# Side-chain swaps in a minibinder against SecB

A phenylalanine projects from a helix of SecB, the bacterial protein-export chaperone, near a strand whose backbone is available for pairing. A 73-residue minibinder is modelled against this site.

Target sequence: MAKKKASEKKSEPAAASQGDGGAAQEQAGELSILVQYIKDLSFESPNAPMSLQGPGENPRLTVNVNVQAEAKEDDIYEVSLNFEGKTTNDAGVIYNLELVYAGIFKITGIPNEYLQQVLFVDCPTLLFPFMRRIIADMTQEGAFPPLMLDPIDFAKLYRENQAQIQASAKTS

Starting binder: NPNDIPLVEVSNGWQDGDLRVSRRYVLIRRPDGTGVLVEEFDLNGRVERTEQEVPAAEVQAMWQALTRMFVRQ

Folding the sequences together gives this model.
Amino acid sequence: MAKKKASEKKSEPAAASQGDGGAAQEQAGELSILVQYIKDLSFESPNAPMSLQGPGENPRLTVNVNVQAEAKEDDIYEVSLNFEGKTTNDAGVIYNLELVYAGIFKITGIPNEYLQQVLFVDCPTLLFPFMRRIIADMTQEGAFPPLMLDPIDFAKLYRENQAQIQASAKTS
Amino acid sequence: NPNDIPLVEVSNGWQDGDLRVSRRYVLIRRPDGTGVLVEEFDLNGRVERTEQEVPAAEVQAMWQALTRMFVRQ
Repeated sequence: MAKKKASEKKSEPAAASQGDGGAAQEQAGELSILVQYIKDLSFESPNAPMSLQGPGENPRLTVNVNVQAEAKEDDIYEVSLNFEGKTTNDAGVIYNLELVYAGIFKITGIPNEYLQQVLFVDCPTLLFPFMRRIIADMTQEGAFPPLMLDPIDFAKLYRENQAQIQASAKTS
Repeated sequence: NPNDIPLVEVSNGWQDGDLRVSRRYVLIRRPDGTGVLVEEFDLNGRVERTEQEVPAAEVQAMWQALTRMFVRQ
């Protein structure tokens, strides 16, 4: 009675690819960018050229980055990055840059409980590099050093905000 | 305090219909060189605010950390 053993060395452990638990999940989730655009752009340097000579007394920087999402139709969303960058000193405004950079996204096959993450993590992550370049270009065209944003970890911000929302609901 | 100088203010947030969330950081320098880091978390207008004293020796480093994403040398 002869048994032939196929002794192929299975490569071992390739790391089990892990995360196999999601196999029953759908795989039909899809995220597409249909169009991207500047929705609003304003750059003001109201005290040029004097403001170009240096930072002045007590220079201050304000940066605001907000993500806004709006449902347009079934499975269609507009997501925007709303940016404000403003520098001031004791003499007044050095510059003010406002930018709304938006995209239209089609999002299908995603369980409803994940939609918020797609809108506030994946979508803004895809838009951010374009916003970052426009901000740098606009400040440079104002004869200032380019304002170069570092990458924003939208997933981290989302998780921190969600954790604090949950903590606030439980704190008496 | 009118002699305190807000050096940097950064914020982020998101809005989904009626749900609005934001987080704001402000670094303030006092005349004696010490600082205060203010953090505010705003959920639909309900604000949770904390303050952290910053020793004078650490204010410059914190200013650089907060502004790094905005100015590269």

That phenylalanine, SecB's Phe120, meets the binder's Trp14 and Asp16, while binder strand 1 pairs with SecB from Leu61 to Ala69. All structures and outcomes here are computed predictions, not measurements, and real binding may differ. Each mutant is made from and compared with the current lead, initially the starting binder.

## 1. E9D and R68E

Problem: What follows from E9D on strand 1 and R68E on the binder's helix?

Solution: The mutant ties in silico and is not kept. The shorter Asp9 preserves the backbone hydrogen bonds to SecB's Leu61 and Val63. Binder position 68 only grazes SecB's Asp150 with either charge.

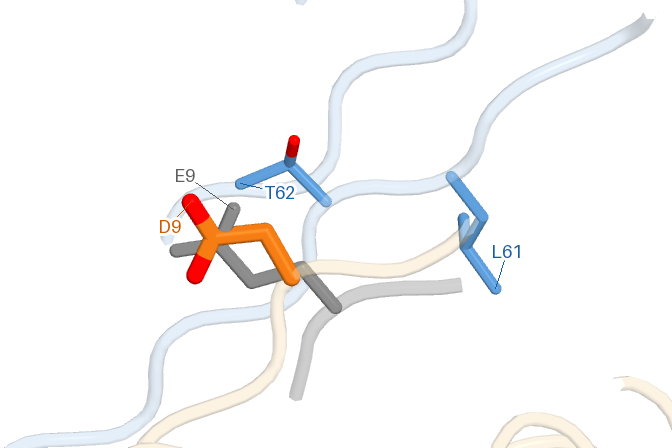
E9D beside SecB's Leu61 and Thr62, with the old side chain gray, the new one orange and target residues blue. Each close-up shows one of several predicted models, with close polar atoms joined by dashes; the discussion ignores those that don't recur across predictions.

## 2. W14F and V71I

Problem: How does W14F on strand 1 fare with V71I in the tail loop?

Solution: It outperforms in silico, becoming the current lead. The smaller Phe14 ring stays against SecB's Val67 and Phe120, trading Gln116, Tyr158 and Ile165 for Asn161. Ile71 rests on SecB's Leu147, which valine only brushed. Either hydrophobic fit could be responsible.

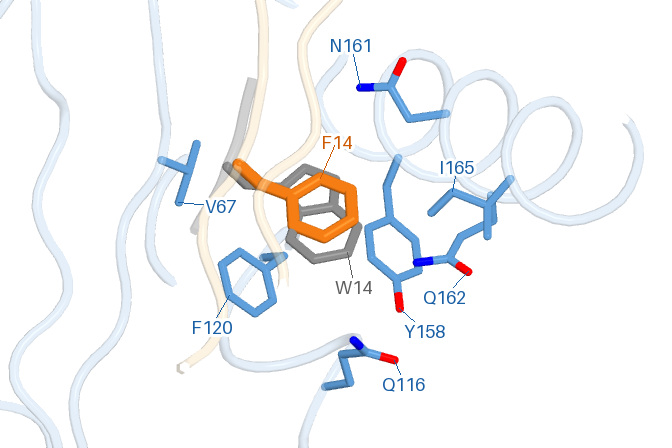
W14F among SecB's Val67, Gln116, Phe120, Tyr158 and Asn161.

## 3. G13V and R72L

Problem: What happens with G13V on strand 1 and R72L in the tail?

Solution: This mutant underperforms heavily in silico and is dropped. Val13 loses glycine's backbone pairing with SecB's Val65 and Val67, Leu72 loses arginine's salt bridge to SecB's Asp150, and the binder shifts. A branched side chain may crowd the paired strands, though the tail swap could also contribute.

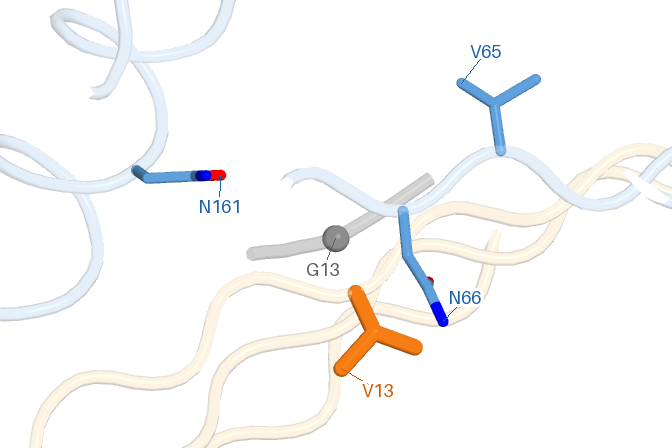
G13V near SecB's Val65, Asn66 and Asn161.

## 4. P6E and F14S

Problem: What do P6E and F14S, both on strand 1, do?

Solution: In silico they underperform severely, and neither is kept. In the current lead, Pro6 lies against SecB's Arg60, and Phe14 against its Val67, Phe120 and Asn161. The mutant cannot be placed reliably, so lost packing is only a possible explanation.

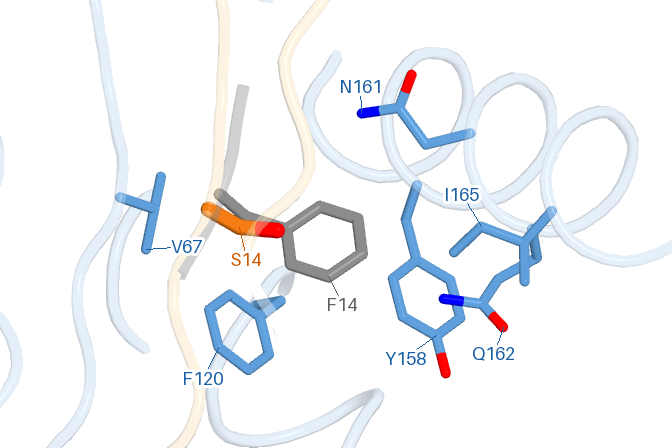
F14S with SecB's Val67, Phe120, Tyr158 and Asn161.

## 5. P6W and S11H

Problem: How does the design respond to P6W and S11H on strand 1?

Solution: It underperforms by a wide margin in silico, so both swaps are discarded. Ser11 pairs with SecB's Val63 and Val65 and hydrogen-bonds to its Asn64. Bulky rings here or in place of Pro6 might obstruct pairing, but no dependable arrangement emerges to show it.

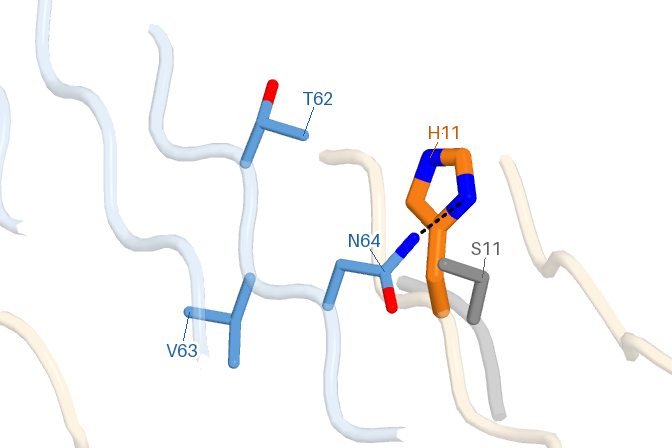
S11H alongside SecB's Thr62, Val63 and Asn64.

## 6. D16F and T67L

Problem: What comes of D16F on strand 1 with T67L on the helix?

Solution: The mutant greatly outperforms in silico and becomes the current lead. Asp16 touched SecB's Phe120 and hydrogen-bonded to its Gln116. Phe16 instead nestles among SecB's Ala69, Glu70, Tyr77, Leu115, Leu119 and Phe120, a largely nonpolar pocket suited to a ring. Binder position 67 still only skims SecB's Leu61, so pocket filling is the likelier cause, although it is not isolated.

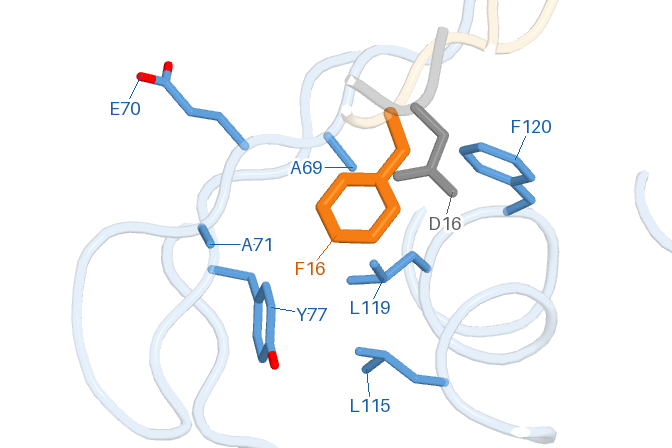
D16F amid SecB's Ala69, Tyr77, Leu115, Leu119 and Phe120.

## 7. E9L and Q15D

Problem: Where do the strand 1 swaps E9L and Q15D leave the design?

Solution: It underperforms in silico, and the current lead stands. Both positions keep their backbone pairing, but Leu9 cannot make glutamate's salt bridge to SecB's Arg60, and Asp15 now touches SecB's Gln68. The lost charge or aspartate's poor fit to strands may matter.

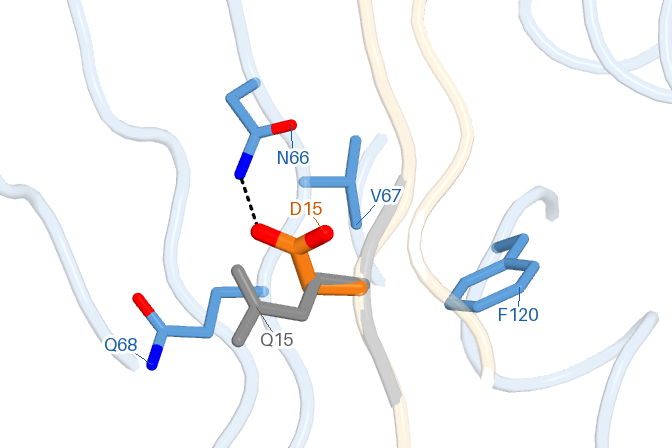
Q15D near SecB's Asn66, Val67, Gln68 and Phe120.

## 8. R72K and Q73T

Problem: What is the effect of R72K and Q73T in the tail?

Solution: Little changes in silico, and neither is adopted. Lys72 keeps the backbone bond to SecB's Met148 and still leans on its Asp150, but without the salt bridge, which therefore seems dispensable. Binder position 73 makes no lasting contact either way.

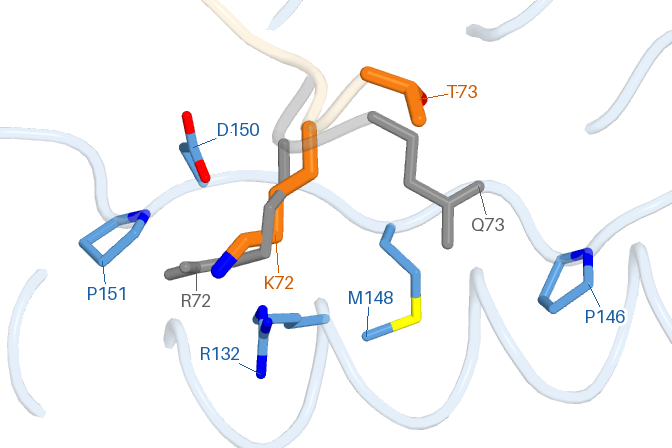
R72K and Q73T with SecB's Arg132, Met148 and Asp150.

## 9. F14E and L67I

Problem: How do F14E on strand 1 and L67I on the helix perform?

Solution: They draw level in silico, leaving the current lead in place. Glu14 retains SecB's Phe120 and Tyr158 but gives up its Val67, Leu157 and Asn161, while Ile67 settles onto SecB's Leu61. A loss and a gain may cancel; in this combination, position 14 needs no ring.

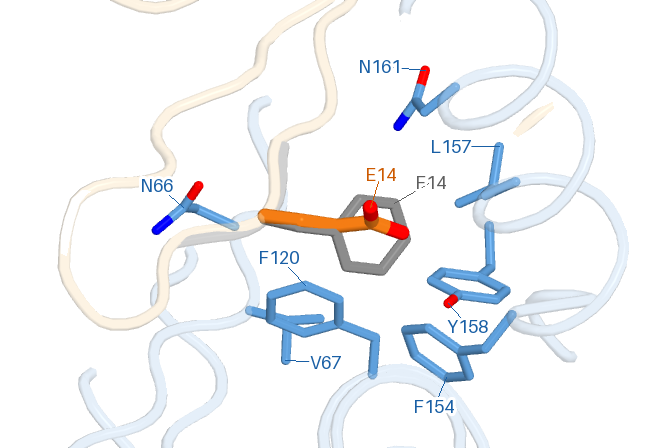
F14E among SecB's Val67, Phe120, Leu157, Tyr158 and Asn161.

## 10. F16D and I71L

Problem: What results from F16D on strand 1 and I71L in the tail?

Solution: The pair underperforms sharply in silico and is set aside. Asp16 regains its hydrogen bond to SecB's Gln116 but abandons most of the pocket, whereas Leu71 still meets SecB's Leu147. Since the binder's Leu67 remains, this strengthens the case for Phe16.

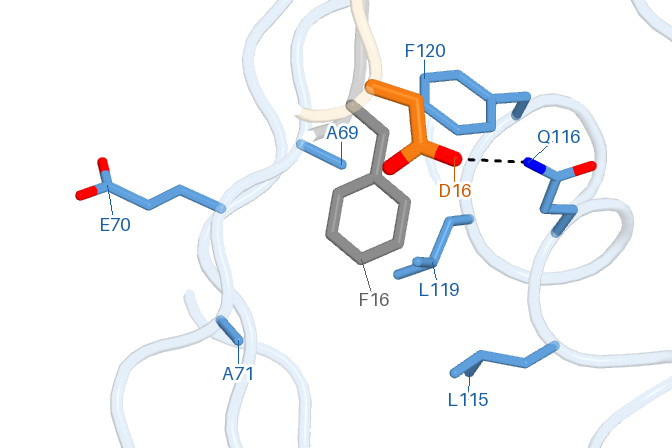
F16D beside SecB's Ala69, Leu115, Gln116, Leu119 and Phe120.

## 11. W63R and L67I

Problem: What do W63R and L67I, both on the helix, bring?

Solution: In silico the mutant outperforms, and it takes over as the current lead. Ile67 sits against SecB's Leu61, which leucine hardly reached. Nearby, the binder's Leu7 pairs with that same residue, and its Arg29 hydrogen-bonds to SecB's Asn58. Binder position 63 has no persistent target contact before or after, so contacts cannot explain any part it plays.

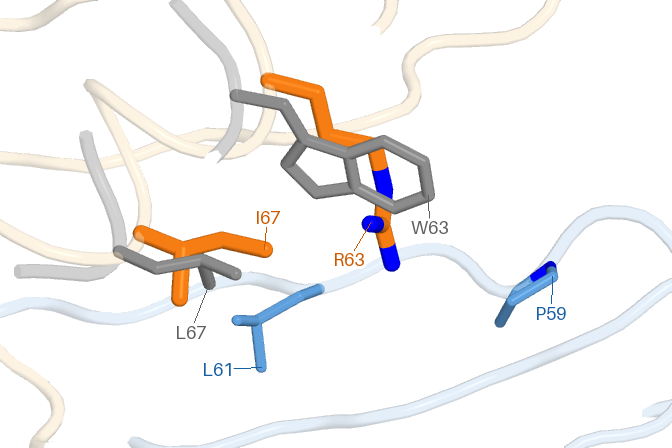
L67I and W63R with SecB's Pro59 and Leu61.

## 12. R23Y and R63M

Problem: How does R23Y on strand 2 fare with R63M on the helix?

Solution: The combination underperforms badly in silico and is dropped. Arg23 hydrogen-bonded to SecB's Asn161, Gln164 and the backbone of Glu160, whereas Tyr23 finds no steady partner. Binder position 63 stays off the target. Tyrosine probably cannot replace arginine's flexible reach and multiple donors.

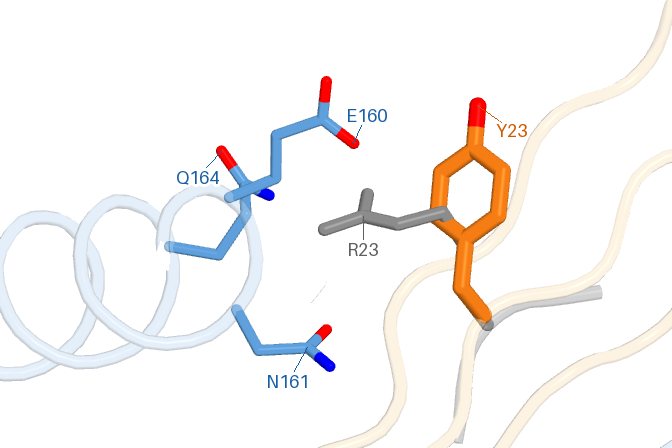
R23Y opposite SecB's Glu160, Asn161 and Gln164.

## 13. F41Y and R72Y

Problem: What follows from F41Y on strand 3 and R72Y in the tail?

Solution: This mutant underperforms in silico and is not kept. Tyr41 hydrogen-bonds to the backbone of SecB's Asn161 but leaves its Ile165, and the binder's Arg23 loses its bond to SecB's Gln164. Tyr72 moves from SecB's Met148 and Asp150 to Pro145. Either disturbance could account for the decline.

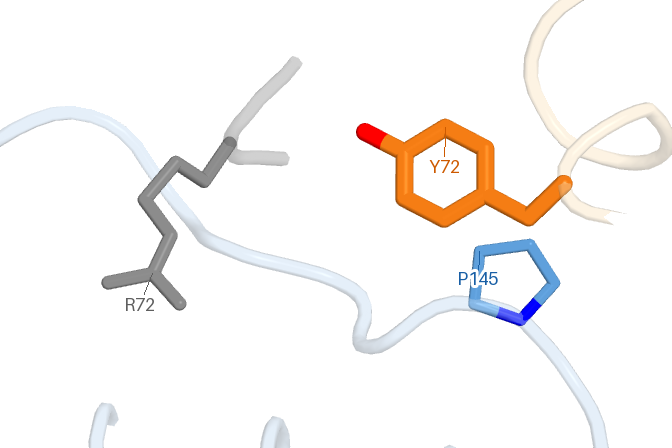
R72Y near SecB's Pro145, with the old binder laid onto the new pose.

## 14. E48S and F70V

Problem: What happens with E48S on strand 4 and F70V on the helix?

Solution: The result is about even in silico, so the current lead stays. Ser48 lacks glutamate's hydrogen bonds to SecB's Gln164 and Ser168. Val70 falls short of SecB's Val65 and Ile152 but keeps its Val63 contact and the backbone bond to Asp150. The lost contacts appear to count for little.

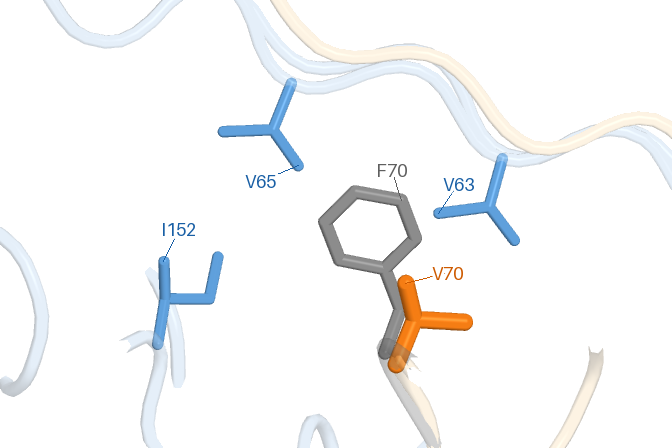
F70V beside SecB's Val63, Val65 and Ile152.

## 15. E9K and N12M

Problem: How do E9K and N12M on strand 1 compare?

Solution: They match the current lead in silico and are not carried forward. Lys9 maintains backbone pairing despite the reversed charge. Met12 adds SecB's Val65 and Phe154 to asparagine's contact with Leu157, but the binder's Phe14 leaves SecB's Tyr158 and Asn161, perhaps offsetting that gain.

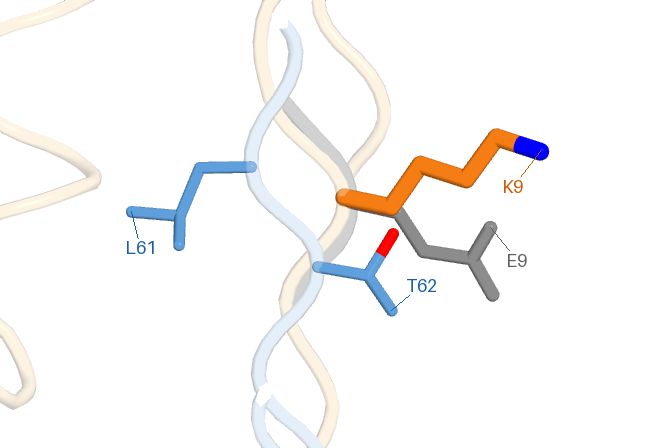
E9K next to SecB's Leu61 and Thr62.

## What SecB wants from a binder

The best design is mutant 11, carrying W14F, D16F, W63R, T67I and V71I. It far outperforms the start in silico, with a confidently predicted interface.

Final binder: NPNDIPLVEVSNGFQFGDLRVSRRYVLIRRPDGTGVLVEEFDLNGRVERTEQEVPAAEVQAMRQALIRMFIRQ

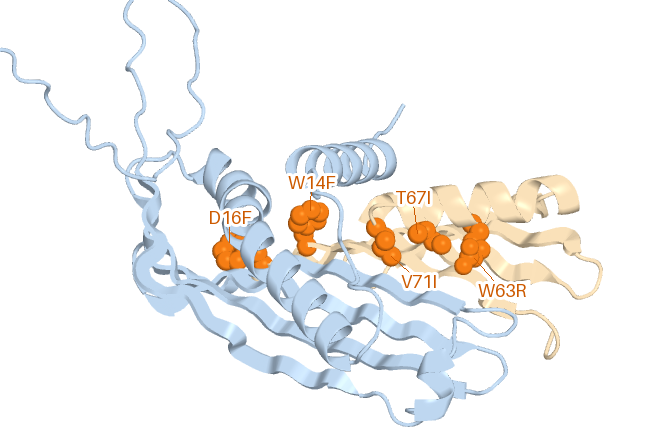
The final complex, with SecB pale blue, the binder pale orange and side chains that differ from the start as orange spheres.

The predictions favor a binder strand that pairs with SecB through positions 7, 9, 11, 13 and 15, with small residues at 11 and 13 and phenylalanine at 16 in the pocket beside SecB's Phe120. On the binder, they also favor Phe14, a hydrogen-bonding Arg23, isoleucines at 67 and 71 against SecB's Leu61 and Leu147, and arginine or lysine at 72. Position 9 accepts either charge, and positions 12, 48 and 70 allow some variation.

Because the swaps came in pairs, individual warnings are inferences. Still, the predictions argue against bulk at binder positions 11 and 13, aspartate at 15 or 16, tyrosine at 23, leucine or tyrosine at 72, and replacing Pro6 while cutting position 14 down to serine.